Client: Here are the starting sequences.

Target: MSEQKIRLKWDFRGPEAKQTAKHFLTHLIEFLHKENLSRYNKESFQGIEQASTNFYSVFLIIESKELTFFKEHLKPHRAFYEES

Antibody Fv, heavy and light variable domains: VH: EVQLQQSGADLVKPGASVKLSCTASGFTITDKYTHWVKQRPEQGLEWIGRINPANGETKYDPKFQGKATITTDTSSNTAYLQLSSLTSEDTAVYYCASSTRDIFTPIEYWGQGTSVTVSS VL: DIQMTQSPASLSASVGETVTITCRASGNINNLIAWYQQKQGKSPQLLVYSANSLADGVPSRFSGSGSGTQYSLKINSLQPEDFGSYYCQHSFGSLWTFGGGTKLEIK

Predicted structure:
Amino acid sequence: MSEQKIRLKWDFRGPEAKQTAKHFLTHLIEFLHKENLSRYNKESFQGIEQASTNFYSVFLIIESKELTFFKEHLKPHRAFYEES
Amino acid sequence: EVQLQQSGADLVKPGASVKLSCTASGFTITDKYTHWVKQRPEQGLEWIGRINPANGETKYDPKFQGKATITTDTSSNTAYLQLSSLTSEDTAVYYCASSTRDIFTPIEYWGQGTSVTVSS
Amino acid sequence: DIQMTQSPASLSASVGETVTITCRASGNINNLIAWYQQKQGKSPQLLVYSANSLADGVPSRFSGSGSGTQYSLKINSLQPEDFGSYYCQHSFGSLWTFGGGTKLEIK
């Protein structure tokens, strides 16, 4: 049975969206270290996406068992199952 | 006003097939998952499966593999459930339902249900 | 596949009482559980999602709780309109499963 992956997203809008997304990603990396979850600190599992001008998202791909933990502590704005 | 309008009741013979429809109004089906749910008389709810109409991908409960086929026609904003090789165990009310693809959001809307009766 | 065991299967209670319906999952479902009410001859309606979030328009006498594998729906101060069937449903992973249901009847 394969472990279901989930893509978490945090959305940032406005003229400072890119800079805010960068700051959040730095915070996310530090958080993962503090919580002994550094296995998620890889470029294949996290990054920044631009949806449009002045709209950026930070994403993190997690194992589904961690969803409650991340929901409670980092409050992602959206979440999607990774589909094959 | 969002609605899921389902096709009317069907009385069918064992061994036949039936195709049920579910037409959405107030939203475009490619924006959401469409689910199908079975309810036998005086029994509980059983999830059959879902389709993502944007790309045609389906997921089925293993109990319905080979029994149920979920399809869509995006030009008519309609989802379909086809049931094959009907037996008395297929006598039930069938609901369509919609959810967003954001996993934090639940099933938002339910159709009114379609009764299928398989009689010998 | 994660199975949902819902209890009790039926329950009799009086107006004004508080009742609790329980669902146990065979594995961790990470709070991805919803509760539905179904009145006789009607479609199900959402009450609670994500374990403890109340759907819009649902009276505050309904509440959900739990984590991991154990979840509950609580109905405080039952009203006449609360009698009917209740279902839990997990949405963890690609396969969704309903609990067996609870028929709540007036005593």
């Amino acid at each position: 049975m394969s472990e279901q992956k989930i893509r978490l997203k945090w959305d940032f809008r406005g003229p400072e969206a890119k800079q805010t997304a960068k700051h959040f990603l730095t915070h996310l990396i530090e958080f993962l270290h503090k919580e002994n979850l550094s296995r998620y600190n890889k470029e294949s599992f996290q990054g920044i996406e631009q949806a449009s001008t002045n709209f950026y998202s930070v994403f993190l791909i997690i194992e589904s068992k961690e969803l409650t933990f991340f929901k409670e502590h980092l409050k992602p704005h959206r979440a999607f199952y990774e589909e094959s | 006003e969002v609605q899921l309008q389902q096709s009317g009741a069907d009385l069918v013979k064992p061994g036949a097939s039936v195709k049920l429809s579910c037409t959405a109004s107030g939203f475009t089906i490619t924006d959401k998952y469409t689910h199908w749910v079975k309810q036998r008389p005086e029994q509980g709810l059983e999830w059959i499966g879902r389709i993502n109409p944007a790309n045609g991908e389906t997921k089925y409960d293993p109990k319905f593999q080979g029994k149920a086929t979920i399809t869509t026609d995006t030009s008519s904003n309609t989802a379909y459930l086809q049931l094959s090789s009907l037996t008395s165990e297929d006598t039930a009310v069938y609901y369509c339902a919609s959810s967003t693809r954001d996993i934090f959001t639940p099933i938002e809307y339910w159709g009114q249900g379609t009764s299928v009766t398989v009689s010998s | 596949d994660i199975q949902m065991t819902q209890s009790p299967a039926s329950l009799s209670a009086s107006v004004g009482e508080t009742v609790t319906i329980t669902c146990r999952a065979s594995g961790n479902i990470n709070n991805l559980i919803a509760w539905y009410q179904q009145k006789q001859g009607k479609s199900p309606q959402l009450l609670v999602y994500s374990a403890n979030s109340l759907a819009d328009g649902v009276p505050s006498r309904f509440s959900g709780s739990g984590s991991g594998t154990q979840y509950s729906l609580k109905i405080n101060s039952l009203q006449p309109e609360d009698f009917g069937s209740y279902y839990c449903q997990h949405s963890f992973g690609s396969l969704w499963t309903f609990g067996g249901g609870t028929k709540l009847e007036i005593k």

Where do they meet?

Consultant: The target is a stress-response A/B barrel domain-containing protein from a Flavobacteriaceae bacterium. The site covers its strand from His77 to Tyr81, neighboring Ile6, helical Leu67, Thr68 and Lys71, and loop residues including Ser64 and Glu83. Numbering is sequential along each chain, and antibody residues are marked heavy or light. Every structure and outcome here is a computer prediction, with no laboratory measurement behind it.

Client: In light CDR3, Phe92 rests against target Ser64. What does light F92L do?

Consultant: Predicted binding is essentially unchanged. Leucine only grazes target Tyr81, and heavy Ile103 loses contact with target Phe80. The aromatic ring seems dispensable, but the starting sequence remains the working design.

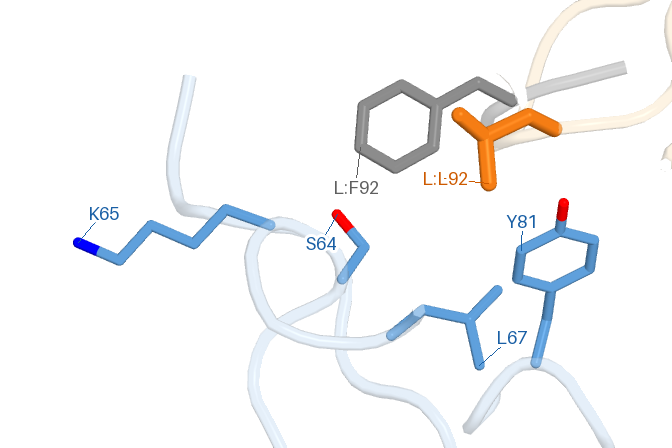
Light F92L near target Ser64 and Tyr81, with the old side chain gray, the new one orange and target residues blue. The close-ups each come from a single predicted structure, whose polar contacts are dashed; only those that persist from model to model count as bonds in the text.

Client: What about heavy I103N + light S94D? Heavy Ile103, in CDR3, packs against target Ile6, Ala79, Phe80 and Tyr81 and makes a backbone hydrogen bond with Ala79. Light Ser94 brushes target Gln4.

Consultant: The pair is predicted to destabilize the complex severely, and no reliable pose emerges. A polar amide probably suits that hydrophobic patch poorly, though the new aspartate could share the blame.

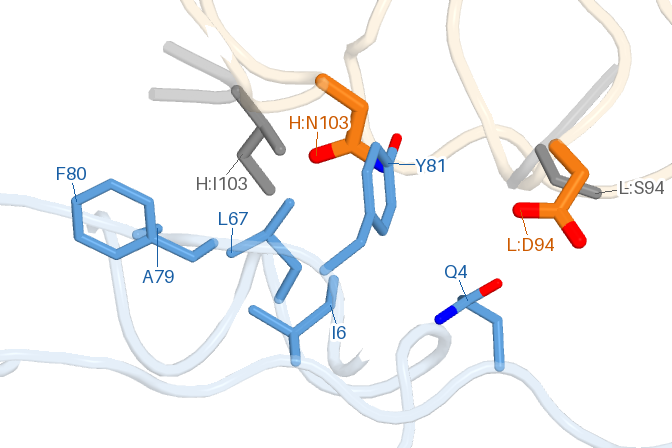
Heavy I103N + light S94D laid onto the earlier pose, near target Gln4, Ile6 and Ala79 to Tyr81.

Client: Leu32 in light CDR1 lies against target Leu67. How does light L32F fare?

Consultant: It makes little difference to predicted binding and is not kept. Phenylalanine covers the same leucine, so either hydrophobic side chain appears to serve.

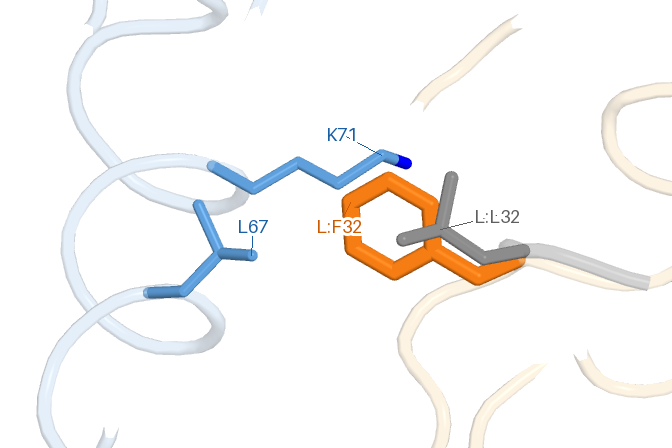
Light L32F beside target Leu67 and Lys71, with the old binder laid onto the new pose.

Client: Tyr33 in heavy CDR1 hydrogen-bonds to target Glu83. And with heavy Y33R?

Consultant: Predicted binding stays level, so tyrosine stays. Arginine forms a salt bridge with Glu83, but the cost of stripping water from the charges may cancel the benefit.

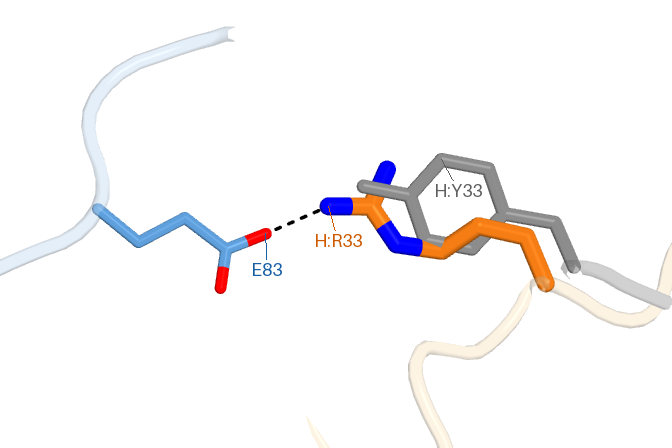
Heavy Y33R beside target Glu83.

Client: Asp102 in heavy CDR3 leans on target Arg78 and hydrogen-bonds to the Ala79 backbone. What happens with heavy D102N?

Consultant: This is predicted to stabilize the complex, and it becomes the working design. Asparagine keeps both contacts and also packs against target Phe80, while heavy Asn52 gains a hydrogen bond to target Glu83. A neutral amide may settle beside an aromatic ring more easily than a carboxylate, even with an arginine nearby.

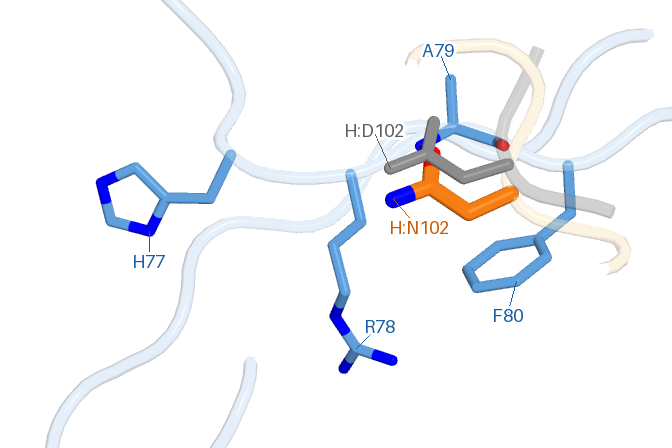
Heavy D102N along target His77 to Phe80.

Client: Consider heavy E57N + light N30Y. Glu57, in heavy CDR2, touches the like-charged target Glu83. Light Asn30, in CDR1, contacts target Leu67 and Thr68, with a hydrogen bond to Thr68 and a backbone one to Lys71.

Consultant: Predicted binding is about the same, and neither replacement is kept. Heavy Asn57 has no lasting contact, and light Tyr30 shifts to target Ser64 and Lys65. Light Ser50 gains a hydrogen bond to target Lys71, while heavy Asn52 loses its bond to Glu83. Gains and losses may offset each other.

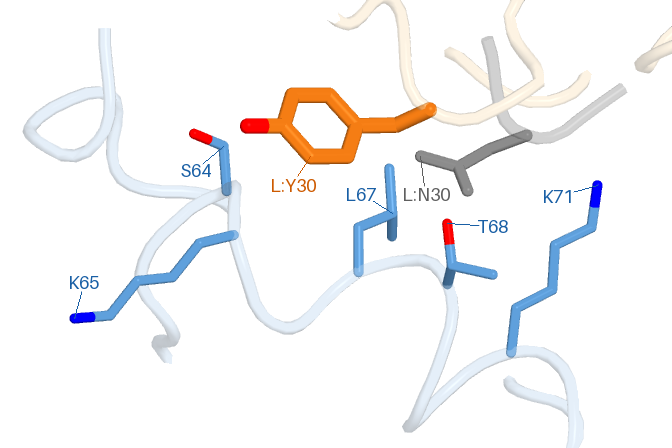
Light N30Y near target Ser64, Lys65, Leu67, Thr68 and Lys71.

Client: What of heavy N102R + light G93V? Heavy Asn102 holds target Arg78, Ala79 and Phe80, and the backbone of light Gly93, in CDR3, hydrogen-bonds to target Tyr81.

Consultant: Predicted binding is weaker. Arginine still packs against Arg78 and Phe80, but brings like charges together and lacks the Ala79 bond. Valine touches target Gln4 and loses the Tyr81 bond. Heavy Phe104 also lets go of target Pro76 to Arg78, despite some new contacts elsewhere. Either replacement could be responsible.

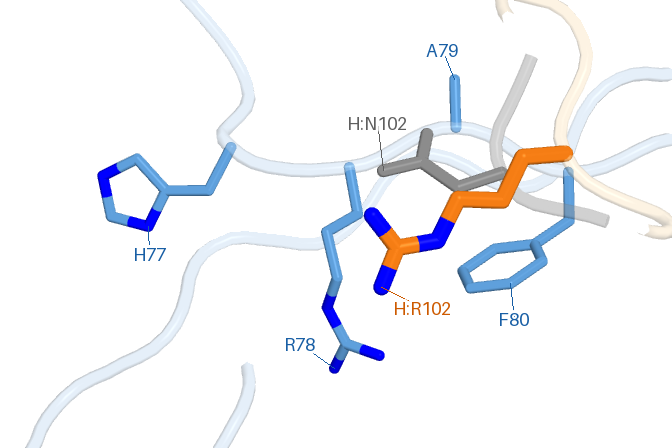
Heavy N102R along target His77 to Phe80.

Client: And heavy N102K alone, at that same contact with target Arg78, Ala79 and Phe80?

Consultant: It is predicted to destabilize the complex sharply, leaving no trustworthy pose. Positive charge beside Arg78 is a plausible problem here as with arginine, although it does not explain why lysine fares worse.

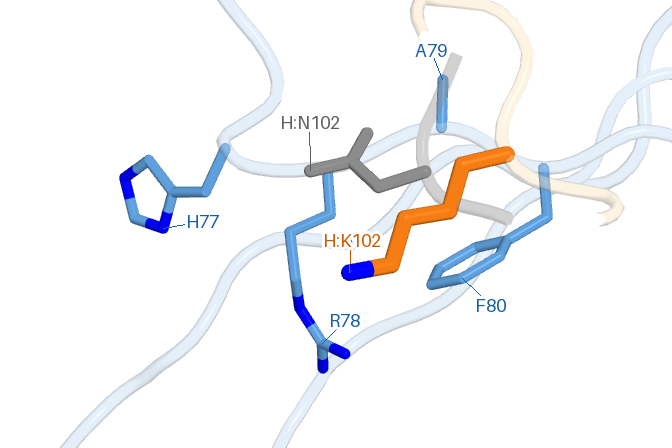
Heavy N102K near target Arg78, Ala79 and Phe80.

Client: Heavy Y33A + light S94N changes the tyrosine bonded to target Glu83 and the serine skimming target Gln4. What follows?

Consultant: Weaker predicted binding. Alanine makes no steady contact, heavy Glu57 stops packing against Glu83, and light Asn94 still only skims Gln4. Losing the large side chain at heavy 33 is the likelier cause, though this variant does not isolate it.

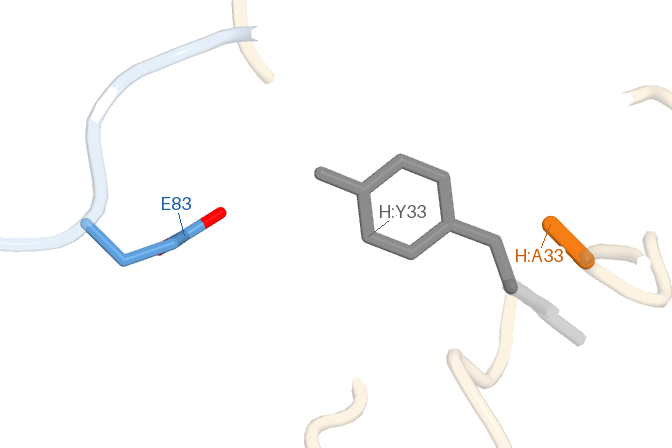
Heavy Y33A beside target Glu83.

Client: Heavy I103V removes one carbon from the residue lying on target Ile6, Ala79, Phe80 and Tyr81. Does that register?

Consultant: Predicted binding is much weaker. Valine keeps the backbone bond and the packing from Ala79 to Tyr81, but no longer reaches Ile6. Heavy Asn102 also loses Phe80, and heavy Asn52 its bond to Glu83. The patch seems to need isoleucine's reach as well as its hydrophobicity.

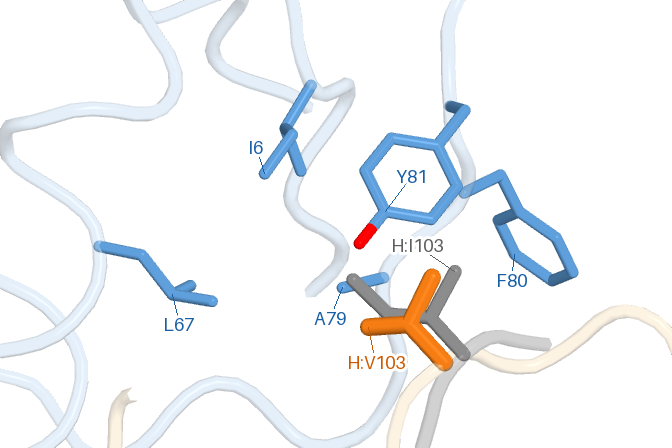
Heavy I103V among target Ile6, Ala79, Phe80 and Tyr81.

Client: How about heavy I103T + light G93L, changing that isoleucine and the glycine bonded to target Tyr81?

Consultant: Together they are predicted to destabilize the complex greatly, with no dependable pose. Threonine is as short as valine and more polar, which could suffice as an explanation. Leucine might also crowd the light loop.

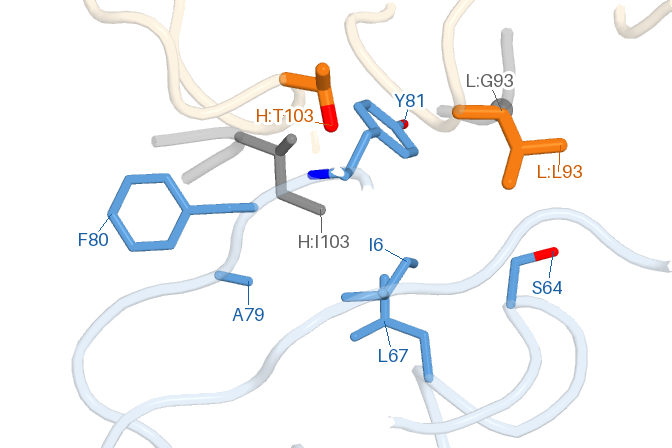
Heavy I103T + light G93L laid onto the earlier pose, near target Ile6, Ser64 and Ala79 to Tyr81.

Client: In heavy CDR2, Asn52 hydrogen-bonds to target Glu83 and Asn55 just brushes it. What comes of heavy N52S + N55Q?

Consultant: Predicted binding hardly moves, and the working design stands. Serine only grazes Glu83, glutamine has no stable contact, and heavy Glu57 loses its packing there. The Asn52 bond appears to contribute little.

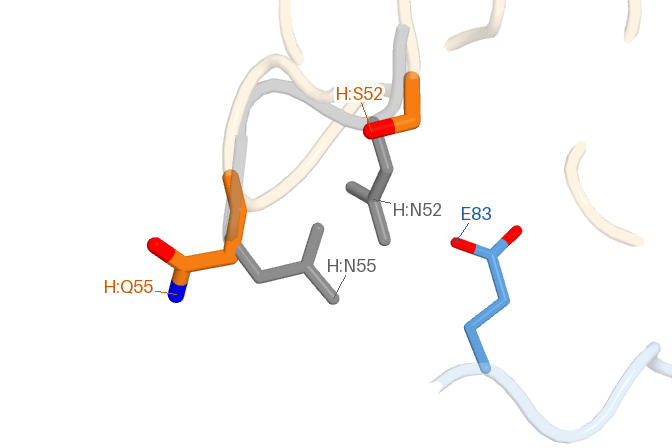
Heavy N52S + N55Q beside target Glu83.

Client: What about light N30Q + F92L? Light Asn30 engages target Leu67, Thr68 and Lys71, and light Phe92 now rests on Leu67.

Consultant: Predicted binding is much stronger, and this becomes the working design, with heavy D102N retained. Glutamine hydrogen-bonds to the backbone of target Lys65, Leu67 and Thr68 and to the Thr68 side chain, and packs against Lys65 and Leu67. Leucine lightly touches target Ser64 and Tyr81, while light Ser94 now packs on Tyr81. The longer amide plausibly reaches backbone groups at the start of the helix. F92L alone was neutral earlier, which points toward glutamine, but the two may cooperate.

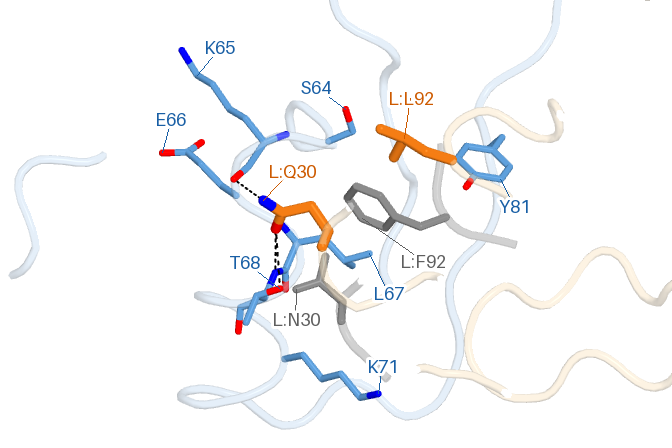
Light N30Q + F92L near target Ser64 to Thr68, Lys71 and Tyr81.

Client: Heavy Asn55 has only a glancing contact with target Glu83. What does heavy N55V do?

Consultant: It is predicted to destabilize the complex markedly. Valine has no steady target contact, but neither did glutamine, so contacts do not explain this. Perhaps a side chain branched next to the backbone strains the loop.

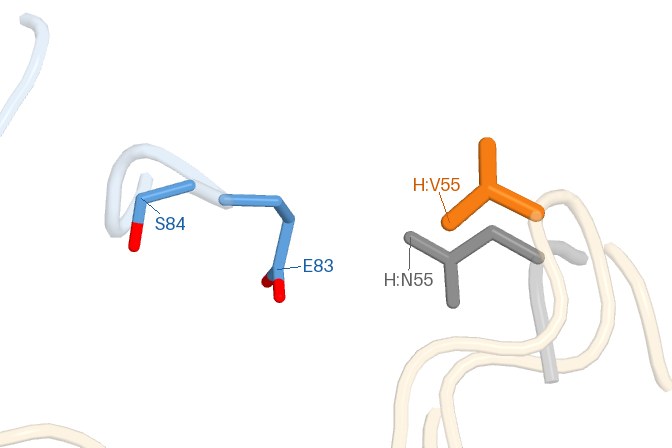
Heavy N55V near target Glu83 and Ser84.

Client: Heavy N102S + light G93D alters the asparagine on target Arg78 to Phe80 and the glycine bonded to target Tyr81. With what result?

Consultant: Predicted binding is far weaker. Serine scarcely meets Ala79 and Phe80, losing the hydrogen bond and Arg78, and heavy Phe104 loses target His77. Aspartate keeps the Tyr81 bond and adds packing on target Gln4. Serine looks too short, though losing glycine may also cost something.

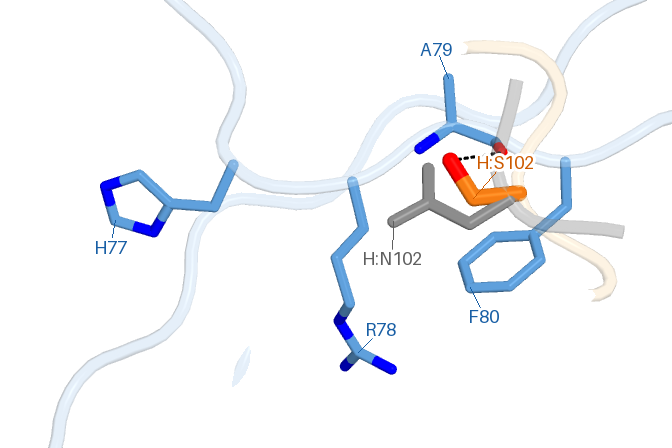
Heavy N102S along target His77 to Phe80.

Client: And heavy Y33F + E57S? The tyrosine hydrogen-bonds to target Glu83, and the glutamate puts a like charge near it.

Consultant: There is no appreciable change in predicted binding, so neither is adopted. Both new residues only brush Glu83. Relieved repulsion might balance the lost bond, or bulk at heavy 33 may matter more than bonding, which would also fit the arginine and alanine variants.

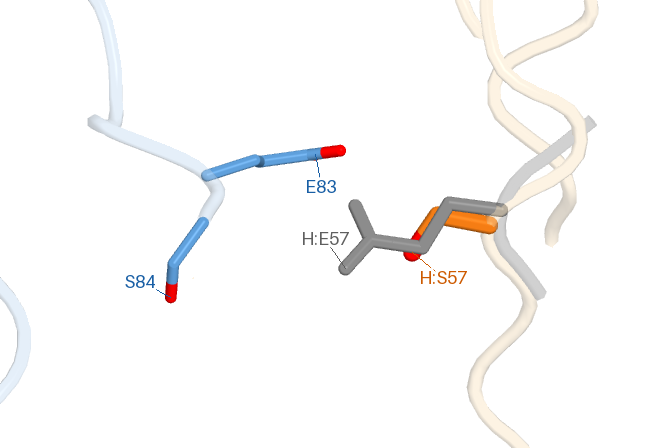
Heavy E57S near target Glu83 and Ser84.

Client: Heavy N102D restores the original residue where asparagine meets target Arg78, Ala79 and Phe80. How does it do in this background?

Consultant: The reversal is predicted to destabilize the complex. Aspartate keeps Arg78 and the Ala79 bond but loses Phe80. Heavy Phe104 loses target His77 and Arg78, and light Ser94 loses Tyr81, with new contacts at target Leu67 and Thr68 apparently not compensating. Asparagine is thus favored in both backgrounds.

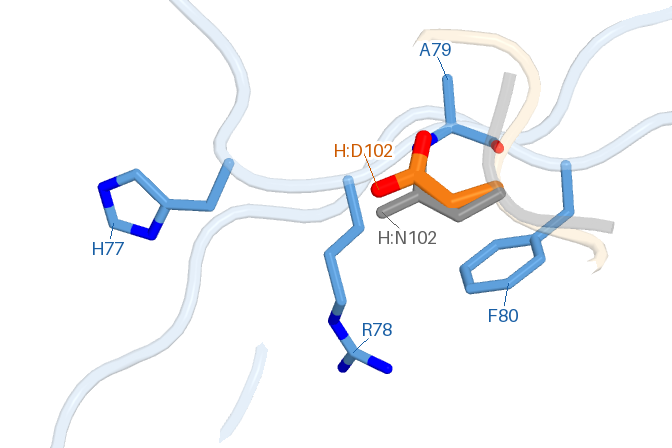
Heavy N102D along target His77 to Phe80.

Client: Which design comes out best overall?

Consultant: The one carrying heavy D102N + light N30Q + light F92L. Its predicted binding is much stronger than at the start, and its modelled interface is confident.

Final sequence: VH: EVQLQQSGADLVKPGASVKLSCTASGFTITDKYTHWVKQRPEQGLEWIGRINPANGETKYDPKFQGKATITTDTSSNTAYLQLSSLTSEDTAVYYCASSTRNIFTPIEYWGQGTSVTVSS VL: DIQMTQSPASLSASVGETVTITCRASGNIQNLIAWYQQKQGKSPQLLVYSANSLADGVPSRFSGSGSGTQYSLKINSLQPEDFGSYYCQHSLGSLWTFGGGTKLEIK

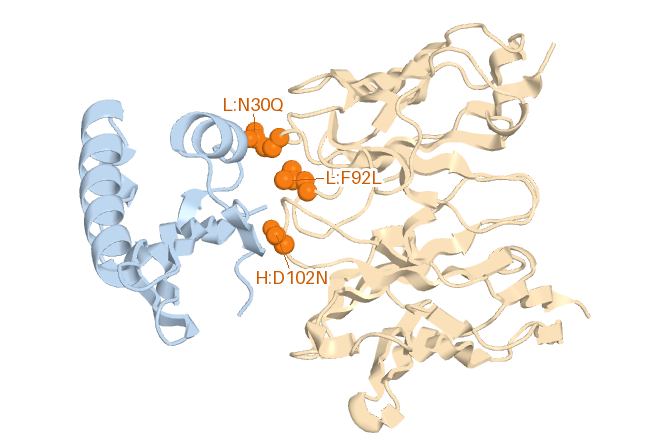
The final complex, target pale blue and binder pale orange, with side chains that differ from the start as orange spheres.

Client: So what does this target want from a binder?

Consultant: The predictions favor an interface centered on heavy CDR3 against the target strand. Heavy 103 does best as isoleucine, reaching target Ile6 while bonding to the Ala79 backbone. Heavy 102 favors asparagine, neutral and able to both bond to Ala79 and pack on Phe80. Heavy Phe104, never varied, spans target Leu67, Lys71 and Pro76 to Ala79.

On the light chain, they favor glutamine at 30, paired with leucine at 92, bonding to the start of the target helix. Light 32 accepts leucine or phenylalanine against target Leu67, and the backbones of light Ser91 and Gly93 bond to target Tyr81. Around target Glu83, a large residue at heavy 33 seems useful, but adding a salt bridge or removing a like charge shows no predicted gain.

They argue against shorter or polar residues at heavy 103, charged and probably very small ones at heavy 102, and valine at heavy 55. Light Gly93 is safest retained, since every variant replacing it has weaker predicted binding, though always alongside another replacement.